# Designing a minibinder against a DUF2333 family protein

The surface to be covered is mostly helical, with hydrophobic side chains set among charged ones, and it extends onto a neighbouring loop and strands. It belongs to a DUF2333 family protein from Natrialbaceae, possibly a single domain of it.

Target sequence: MHPREFPADRRTNVRDQLERVERRLGQLEQTLAAVASENGRVRVAGPCTRCERSLLLARGDTLYCPCCEYRRSL

Starting binder, 93 residues: SAEEYIEFLKEEEKRLEELIKKNGGEDEVSIDAYAIFSEGINNGVDILKKAEDDPELLELVAEKLLERFEKTFEIMVKFIEERKKKKKKKKKS

Backbone model:
């Protein structure tokens, strides 16, 4: 029932995990570039699902994407 | 070897942690960014361990991981140092 993972399955799982790591770090990089011009206090939140290019930022009561027009009240 | 690649990634994480404590320990966004970077390092280590017995896969993932983490590391260092400069200017004014 629980055989050892076959090499082809392991390669696929590893490649999928690598893609997720690269996506998340790329989103971080884009977010930091955008925050570099920001004054005031911000916190970093989860990924923007609207544009998928960056992470969301929280400032005061607002959650917003620094790369697109997504915005909402917290 | 996978061990050598893992050691390199953990050393980058350590150096960035030390920079955060020195320059950006009070900057919330730098702390948030470091947490995400550290999460990435932990996943990178796991990837390398999963690939350690497959030389072709190990070489592929190690190349991509090292390239990505070195880029992100450089961006993080510049960001943390720039945040420190902003805090110094604000305190002087």
């Amino acid at each position: 029932m629980h055989p050892r993972e076959f090499p082809a399955d392991r390669r696929t799982n590893v490649r999928d995990q690598l893609e997720r790591v690269e996506r998340r770090l790329g989103q971080l990089e884009q977010t930091l570039a955008a925050v570099a011009s920001e004054n005031g206090r911000v916190r970093v939140a989860g990924p923007c699902t609207r544009c998928e290019r960056s992470l969301l930022l929280a400032r005061g009561d607002t959650l917003y994407c620094p790369c697109c027009e997504y915005r909402r009240s917290l | 070897s996978a061990e050598e690649y893992i050691e390199f990634l953990k050393e980058e994480e350590k150096r960035l942690e030390e920079l955060i404590k020195k320059n950006g320990g009070e900057d919330e966004v730098s702390i948030d960014a470091y947490a995400i970077f550290s999460e990435g390092i932990n996943n990178g280590v796991d990837i390398l361990k999963k690939a350690e017995d497959d030389p072709e896969l190990l070489e592929l993932v190690a190349e991509k991981l090292l390239e990505r983490f070195e880029k992100t590391f450089e961006i993080m260092v510049k960001f943390i140092e720039e945040r420190k400069k902003k805090k110094k200017k604000k305190k002087k004014s």

The binder lays its second and third helices along the target's V14, L18, V21, L25, L28 and L32, and reaches across to target R43 and V44. All structures and outcomes here are computed predictions, plausible but untested by experiment. Each variant is built on the running best and compared with it, and substitutions are always in the binder.

## D to A at position 54, R to Y at position 83

Predicted binding deteriorates versus the running best, here the starting design. Loop residue D54 forms a salt bridge with target R11, which alanine cannot keep. Y83 rests against target V35, which the arginine only grazes, but binder I75 and M76 lose target L32. Either loss could outweigh the new packing.

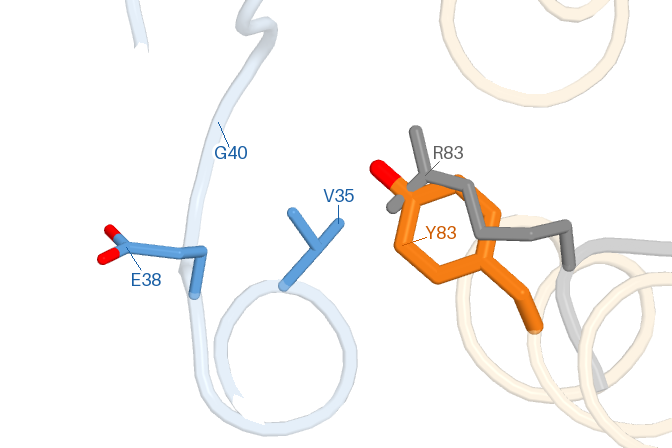
R to Y at position 83 beside target V35, E38 and G40, with the old side chain gray, the new one orange and target residues blue. The close-ups each come from a single predicted structure, whose polar contacts are dashed; only those that persist from model to model count as bonds in the text.

## V to M at position 29, N to D at position 43

This pair is predicted to weaken binding. In helix 2, the longer M29 extends its reach from target V42 to V35, R43 and V44 as well. D43, however, loses the asparagine's hydrogen bond to target Q17, and binder E39 loses its salt bridge to target R24. The wider packing apparently does not compensate.

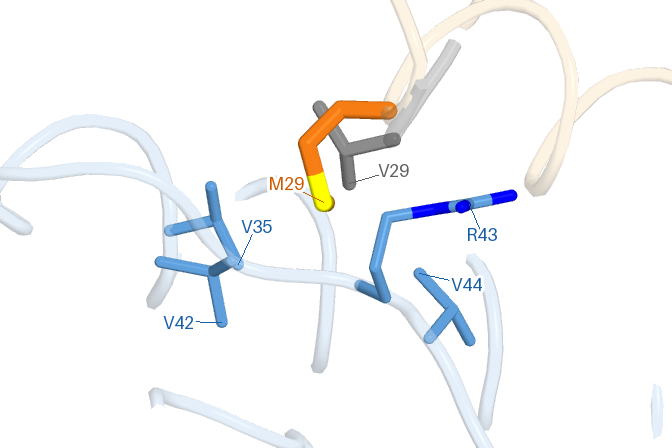
V to M at position 29, with target V35, V42, R43 and V44.

## I to V at position 36

By the model's reckoning, this variant is a stronger binder than the running best. Valine, one carbon smaller, keeps the contacts with target R24 and L28 and adds target L55, while binder E28 gains a salt bridge to target R41. The smaller side chain may let helix 2 settle more comfortably. V36 is carried forward.

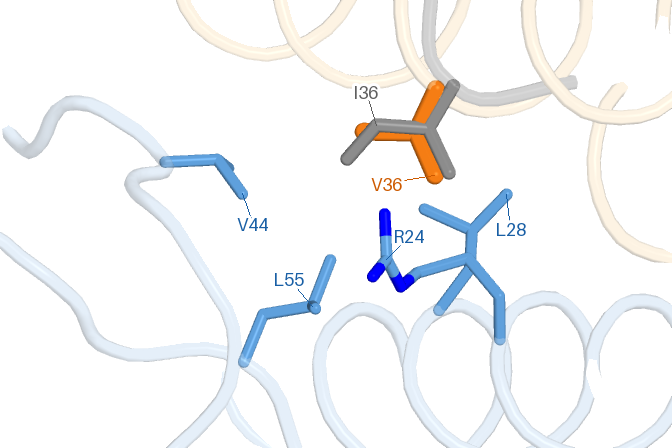
I to V at position 36, with target R24, L28, V44 and L55.

## A to E at position 33, F to Y at position 79

There is reason to expect that these substitutions make binding much weaker. A33 only brushes target L28 and L32, whereas E33 presses a charged side chain against both leucines and target V44. Y79 keeps the phenylalanine's contacts with target L32 and V35, and binder E28 loses target R41 and R43. Burying a carboxylate is a plausible cause, though the added hydroxyl may contribute.

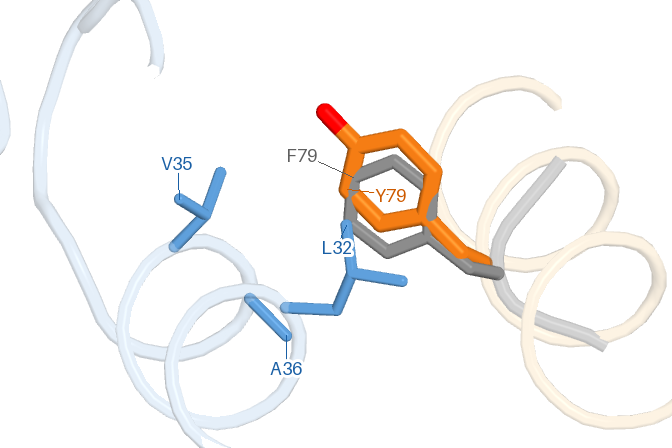
F to Y at position 79, with target L32, V35 and A36.

## I to M at position 47, F to D at position 79

Together these greatly weaken modelled binding. I47 in helix 2 lies against target Q17 and L18, and F79 in helix 3 covers target L32 and V35. Neither replacement holds a steady contact, and the binder adopts a different pose. Aspartate is a poor match for a hydrophobic patch, but its effect cannot be separated from the methionine's.

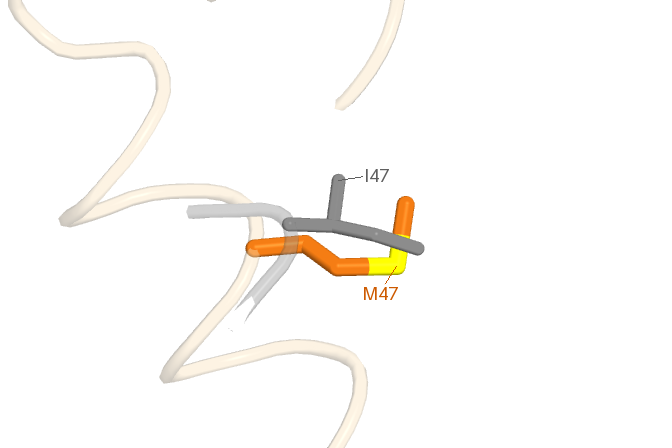
I to M at position 47, with the old binder laid onto the new pose and no target residue close enough to draw.

## F to E at position 37, I to N at position 47

The predicted result is a large loss relative to the running best. F37 sits at the edge of target L28, and I47 meets target Q17 and L18. With both made polar, the binder cannot be placed reliably, so the new contacts are unknown. Losing hydrophobic surface could harm the interface, the binder's own fold, or both.

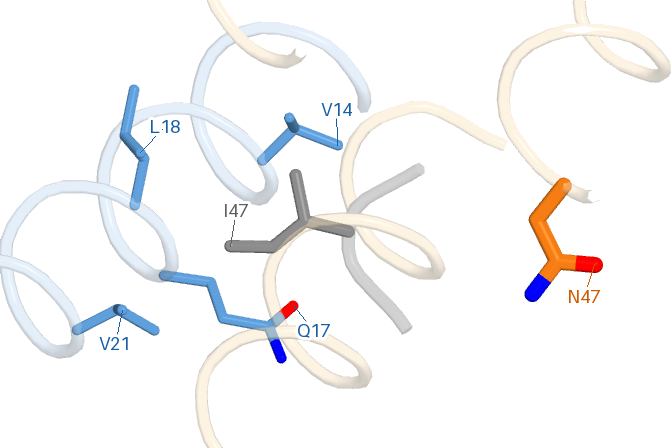
I to N at position 47, laid onto the earlier design's pose, with target V14, Q17, L18 and V21.

## L to E at position 60, F to V at position 69

Computed binding improves over the running best. L60 in helix 3 hardly reaches target R15, while E60 forms a salt bridge with it. V69 gives up most of the phenylalanine's packing on target V21 and L25, yet binder L57, R68 and T72 gain contacts with target R15, E22 and E29, respectively. The charge pair may help, as may relief from crowding. Both substitutions are kept.

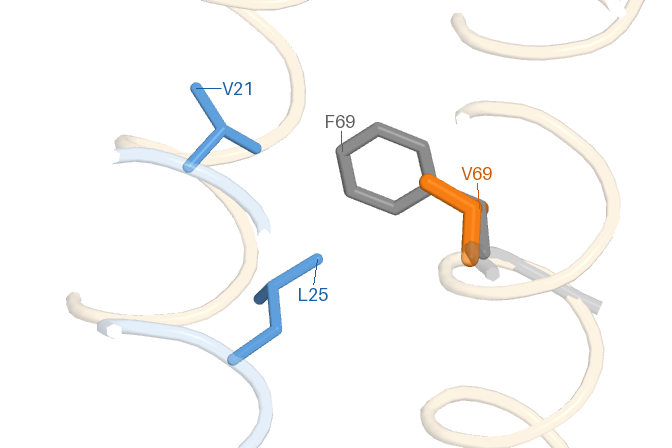
F to V at position 69, with target V21 and L25.

## D to E at position 32, G to A at position 40

These two are expected to weaken binding. Like the aspartate, E32 pairs with target R43 and hydrogen-bonds to the backbone of target V44. A40 adds packing on target L25, where glycine makes little contact. The contacts do not explain the loss.

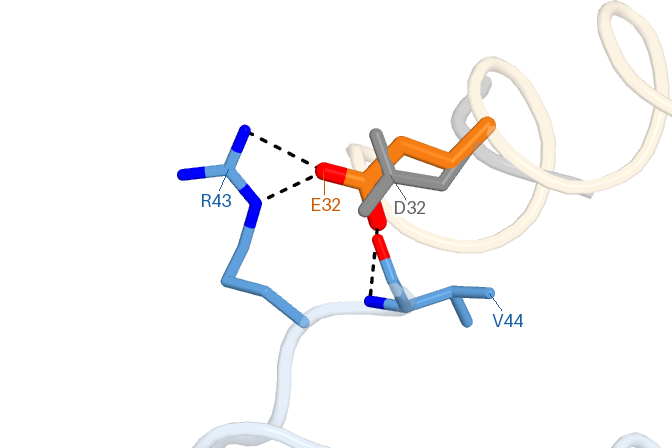
D to E at position 32, with target R43 and V44.

## V to A at position 36, R to Y at position 68

The model rates this variant a weaker binder than the running best. Alanine gives up the valine's contacts with target R24 and L55 and scarcely reaches L28, suggesting that position 36 can be too small. Y68 lies against target V21 and L25 but forfeits the arginine's salt bridge to target E29. The link from binder E39 to target R24 also breaks.

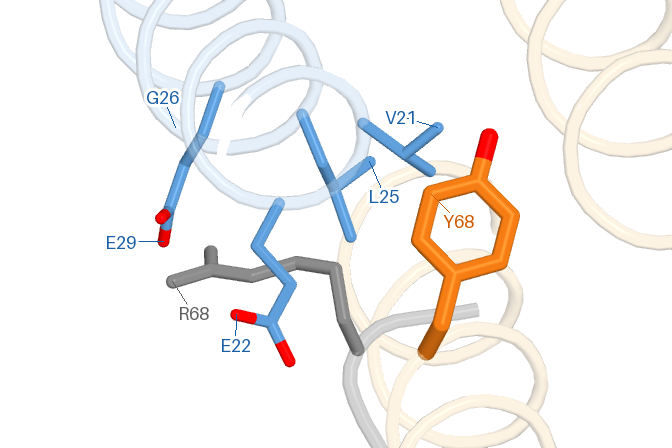
R to Y at position 68, with target V21, E22, L25, G26 and E29.

## E to M at position 56, I to V at position 75

Weaker binding is the expectation for this pair. E56, at the start of helix 3, forms a salt bridge with target R11, while M56 finds no lasting partner. V75 touches target E29 as the isoleucine does. The missing charge pair is the more visible cost, although the smaller valine may also matter.

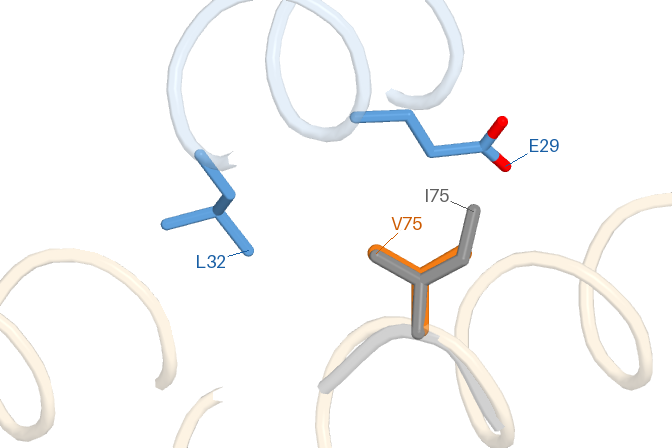
I to V at position 75, with target E29 and L32.

## N to E at position 43, L to D at position 57

These substitutions sharply reduce predicted binding. Both create salt bridges, E43 with target R20 and D57 with target R11. But the leucine's packing on target R11, V14 and R15 disappears, and binder D46 and K50 lose their hydrogen bonds to target Q17. New charge pairs seem a poor exchange for that close fit.

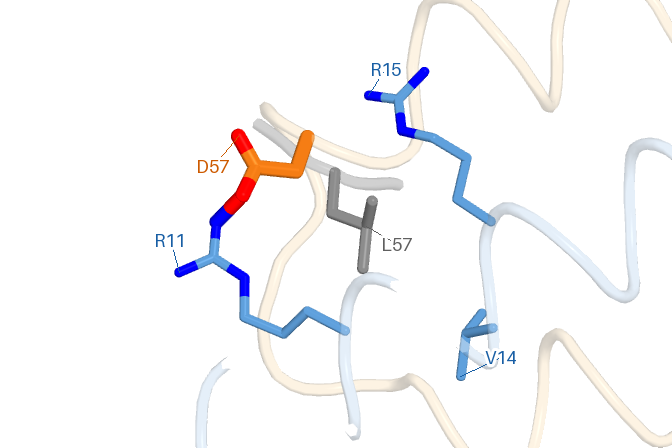
L to D at position 57, with target R11, V14 and R15.

## D to K at position 32, N to I at position 43

The computed result is a loss relative to the running best. K32 still touches target V44, but the charge reversal removes both the salt bridge to target R43 and the hydrogen bond to the target's backbone. I43 adds target R20 to the existing contact with V21, which probably cannot make up for those polar links.

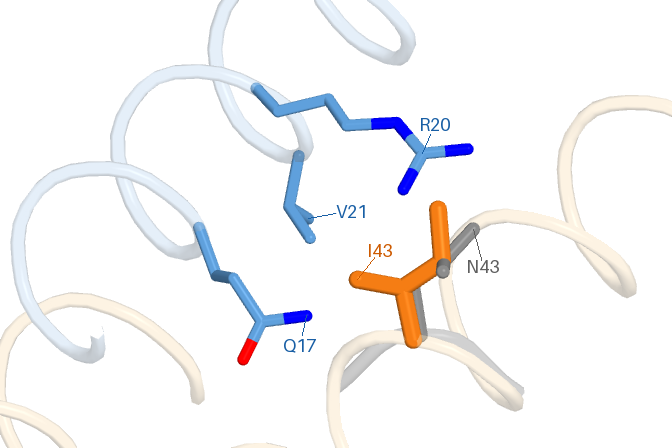
N to I at position 43, with target Q17, R20 and V21.

## L to M at position 57, T to I at position 72

Modelled binding improves over the running best. Flexible M57 covers the same target residues as leucine: R11, V14 and R15. I72 gives up the threonine's hydrogen bond to target E29, but still lies against that residue and also reaches target L25. A better hydrophobic fit at either position could explain the gain. Both substitutions are carried forward.

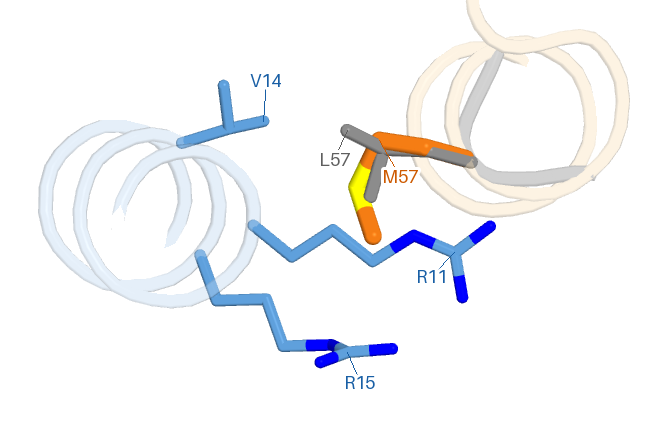
L to M at position 57, with target R11, V14 and R15.

## E to K at position 39, N to Y at position 43

The predicted effect of this pair is to weaken binding. E39 in helix 2 pairs with target R24, whereas K39, sharing the arginine's positive charge, makes no stable contact. Y43 touches only target V21, just as asparagine does. The lost salt bridge is the likeliest explanation.

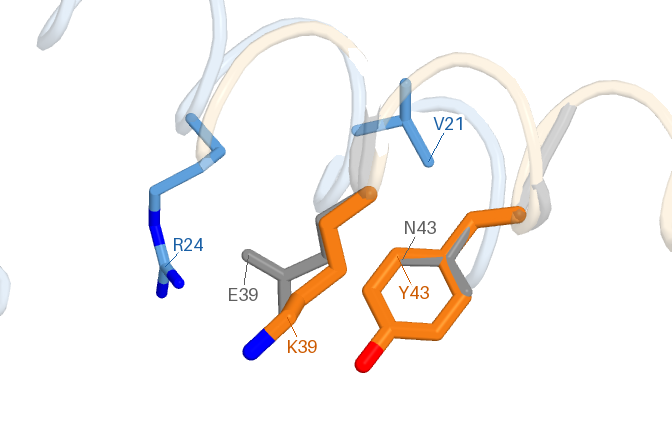
N to Y at position 43 and E to K at position 39, with target V21 and R24.

## E to P at position 28, M to L at position 57

By the model's estimate, this variant binds more weakly than the running best. P28 stays against target R43 but cannot form the glutamate's salt bridges to target R41 and R43. Leucine at 57 keeps the methionine's partners. The lost charge is a likely cause, so this says little about leucine versus methionine.

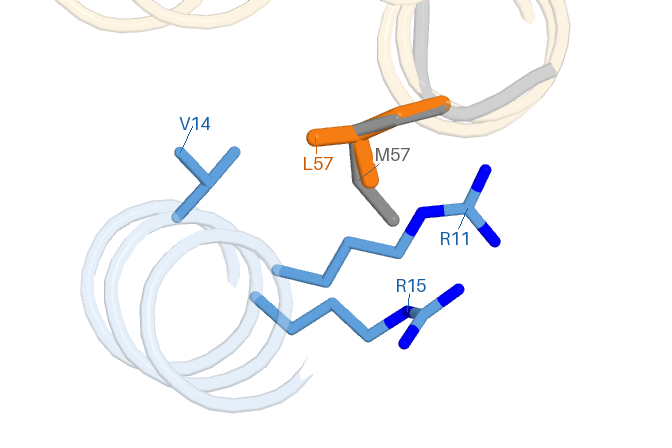
M to L at position 57, with target R11, V14 and R15.

## K to N at position 64

Binding is expected to be neither stronger nor weaker. Lysine and asparagine both rest against target L18 from helix 3, which suggests that the positive charge adds little here. The running best keeps K64.

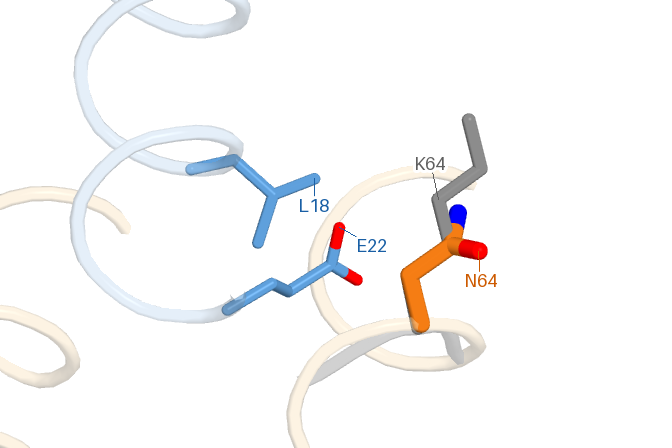
K to N at position 64, with target L18 and E22.

## I to N at position 75

This substitution weakens predicted binding. Isoleucine packs against target E29, and asparagine hydrogen-bonds to it instead. As the only change, it suggests that nonpolar bulk is worth more here than a hydrogen bond, which must compete with water.

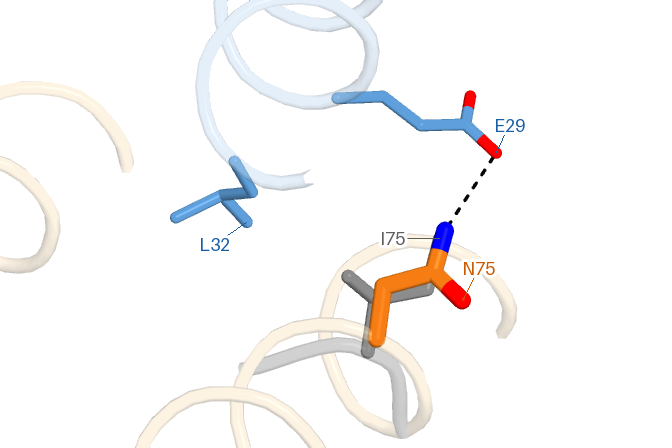
I to N at position 75, with target E29 and L32.

## K to L at position 50, E to L at position 60

The modelled outcome is a loss relative to the running best. L50 trades the lysine's hydrogen bond and packing with target Q17 for contacts with target R10 and V14. L60 gives up the salt bridge to target R15. The result is consistent with a useful E60, though it does not isolate that residue.

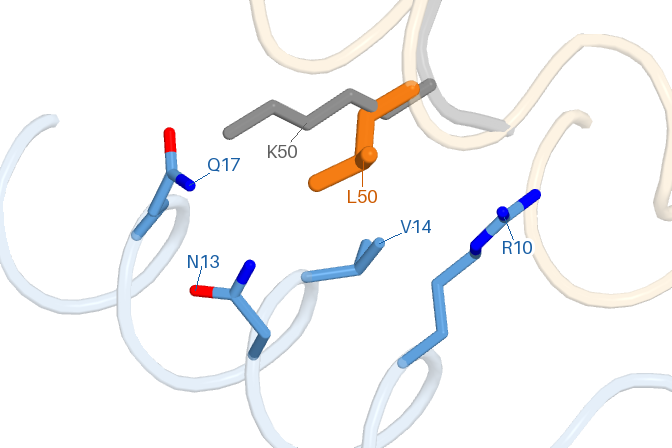
K to L at position 50, with target R10, N13, V14 and Q17.

## The final design

The best design overall carries V36, M57, E60, V69 and I72, and is predicted to bind far better than the start, with a confidently modelled interface.

Final sequence: SAEEYIEFLKEEEKRLEELIKKNGGEDEVSIDAYAVFSEGINNGVDILKKAEDDPEMLEEVAEKLLERVEKIFEIMVKFIEERKKKKKKKKKS

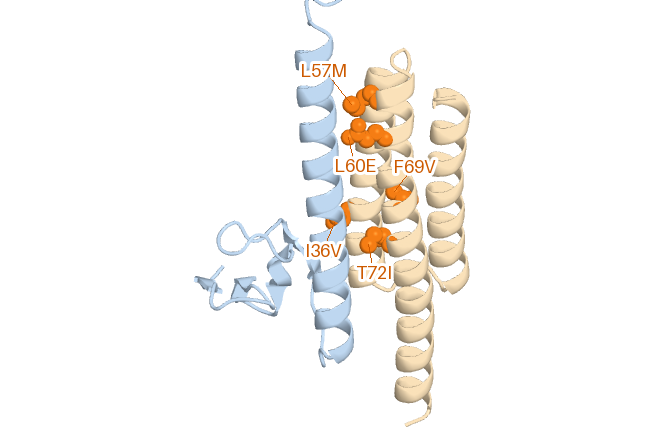
The whole final complex, with the target pale blue, the binder pale orange and side chains that differ from the start as orange spheres.

## What this target wants from a binder

The predictions favor hydrophobic side chains along the target helix: binder M57 on target V14, I47 on L18 and V21, I72 on L25, and F79 on L32 and V35. Moderate size suits this surface, with valine preferred to isoleucine at 36 and valine accommodated at 69. Isoleucine is preferred to asparagine at 75.

Around this core, they favor acidic residues facing the target's arginines: binder E28 and D32 at target R43, E39 at R24, D54 and E56 at R11, and E60 at R15. Position 64 accepts either lysine or asparagine.

The predictions argue against removing or reversing those charges, putting carboxylates at 33, 57 or 79, and replacing I47. Most of this evidence comes from paired substitutions, so only the lessons at 36, 64 and 75 rest on single changes.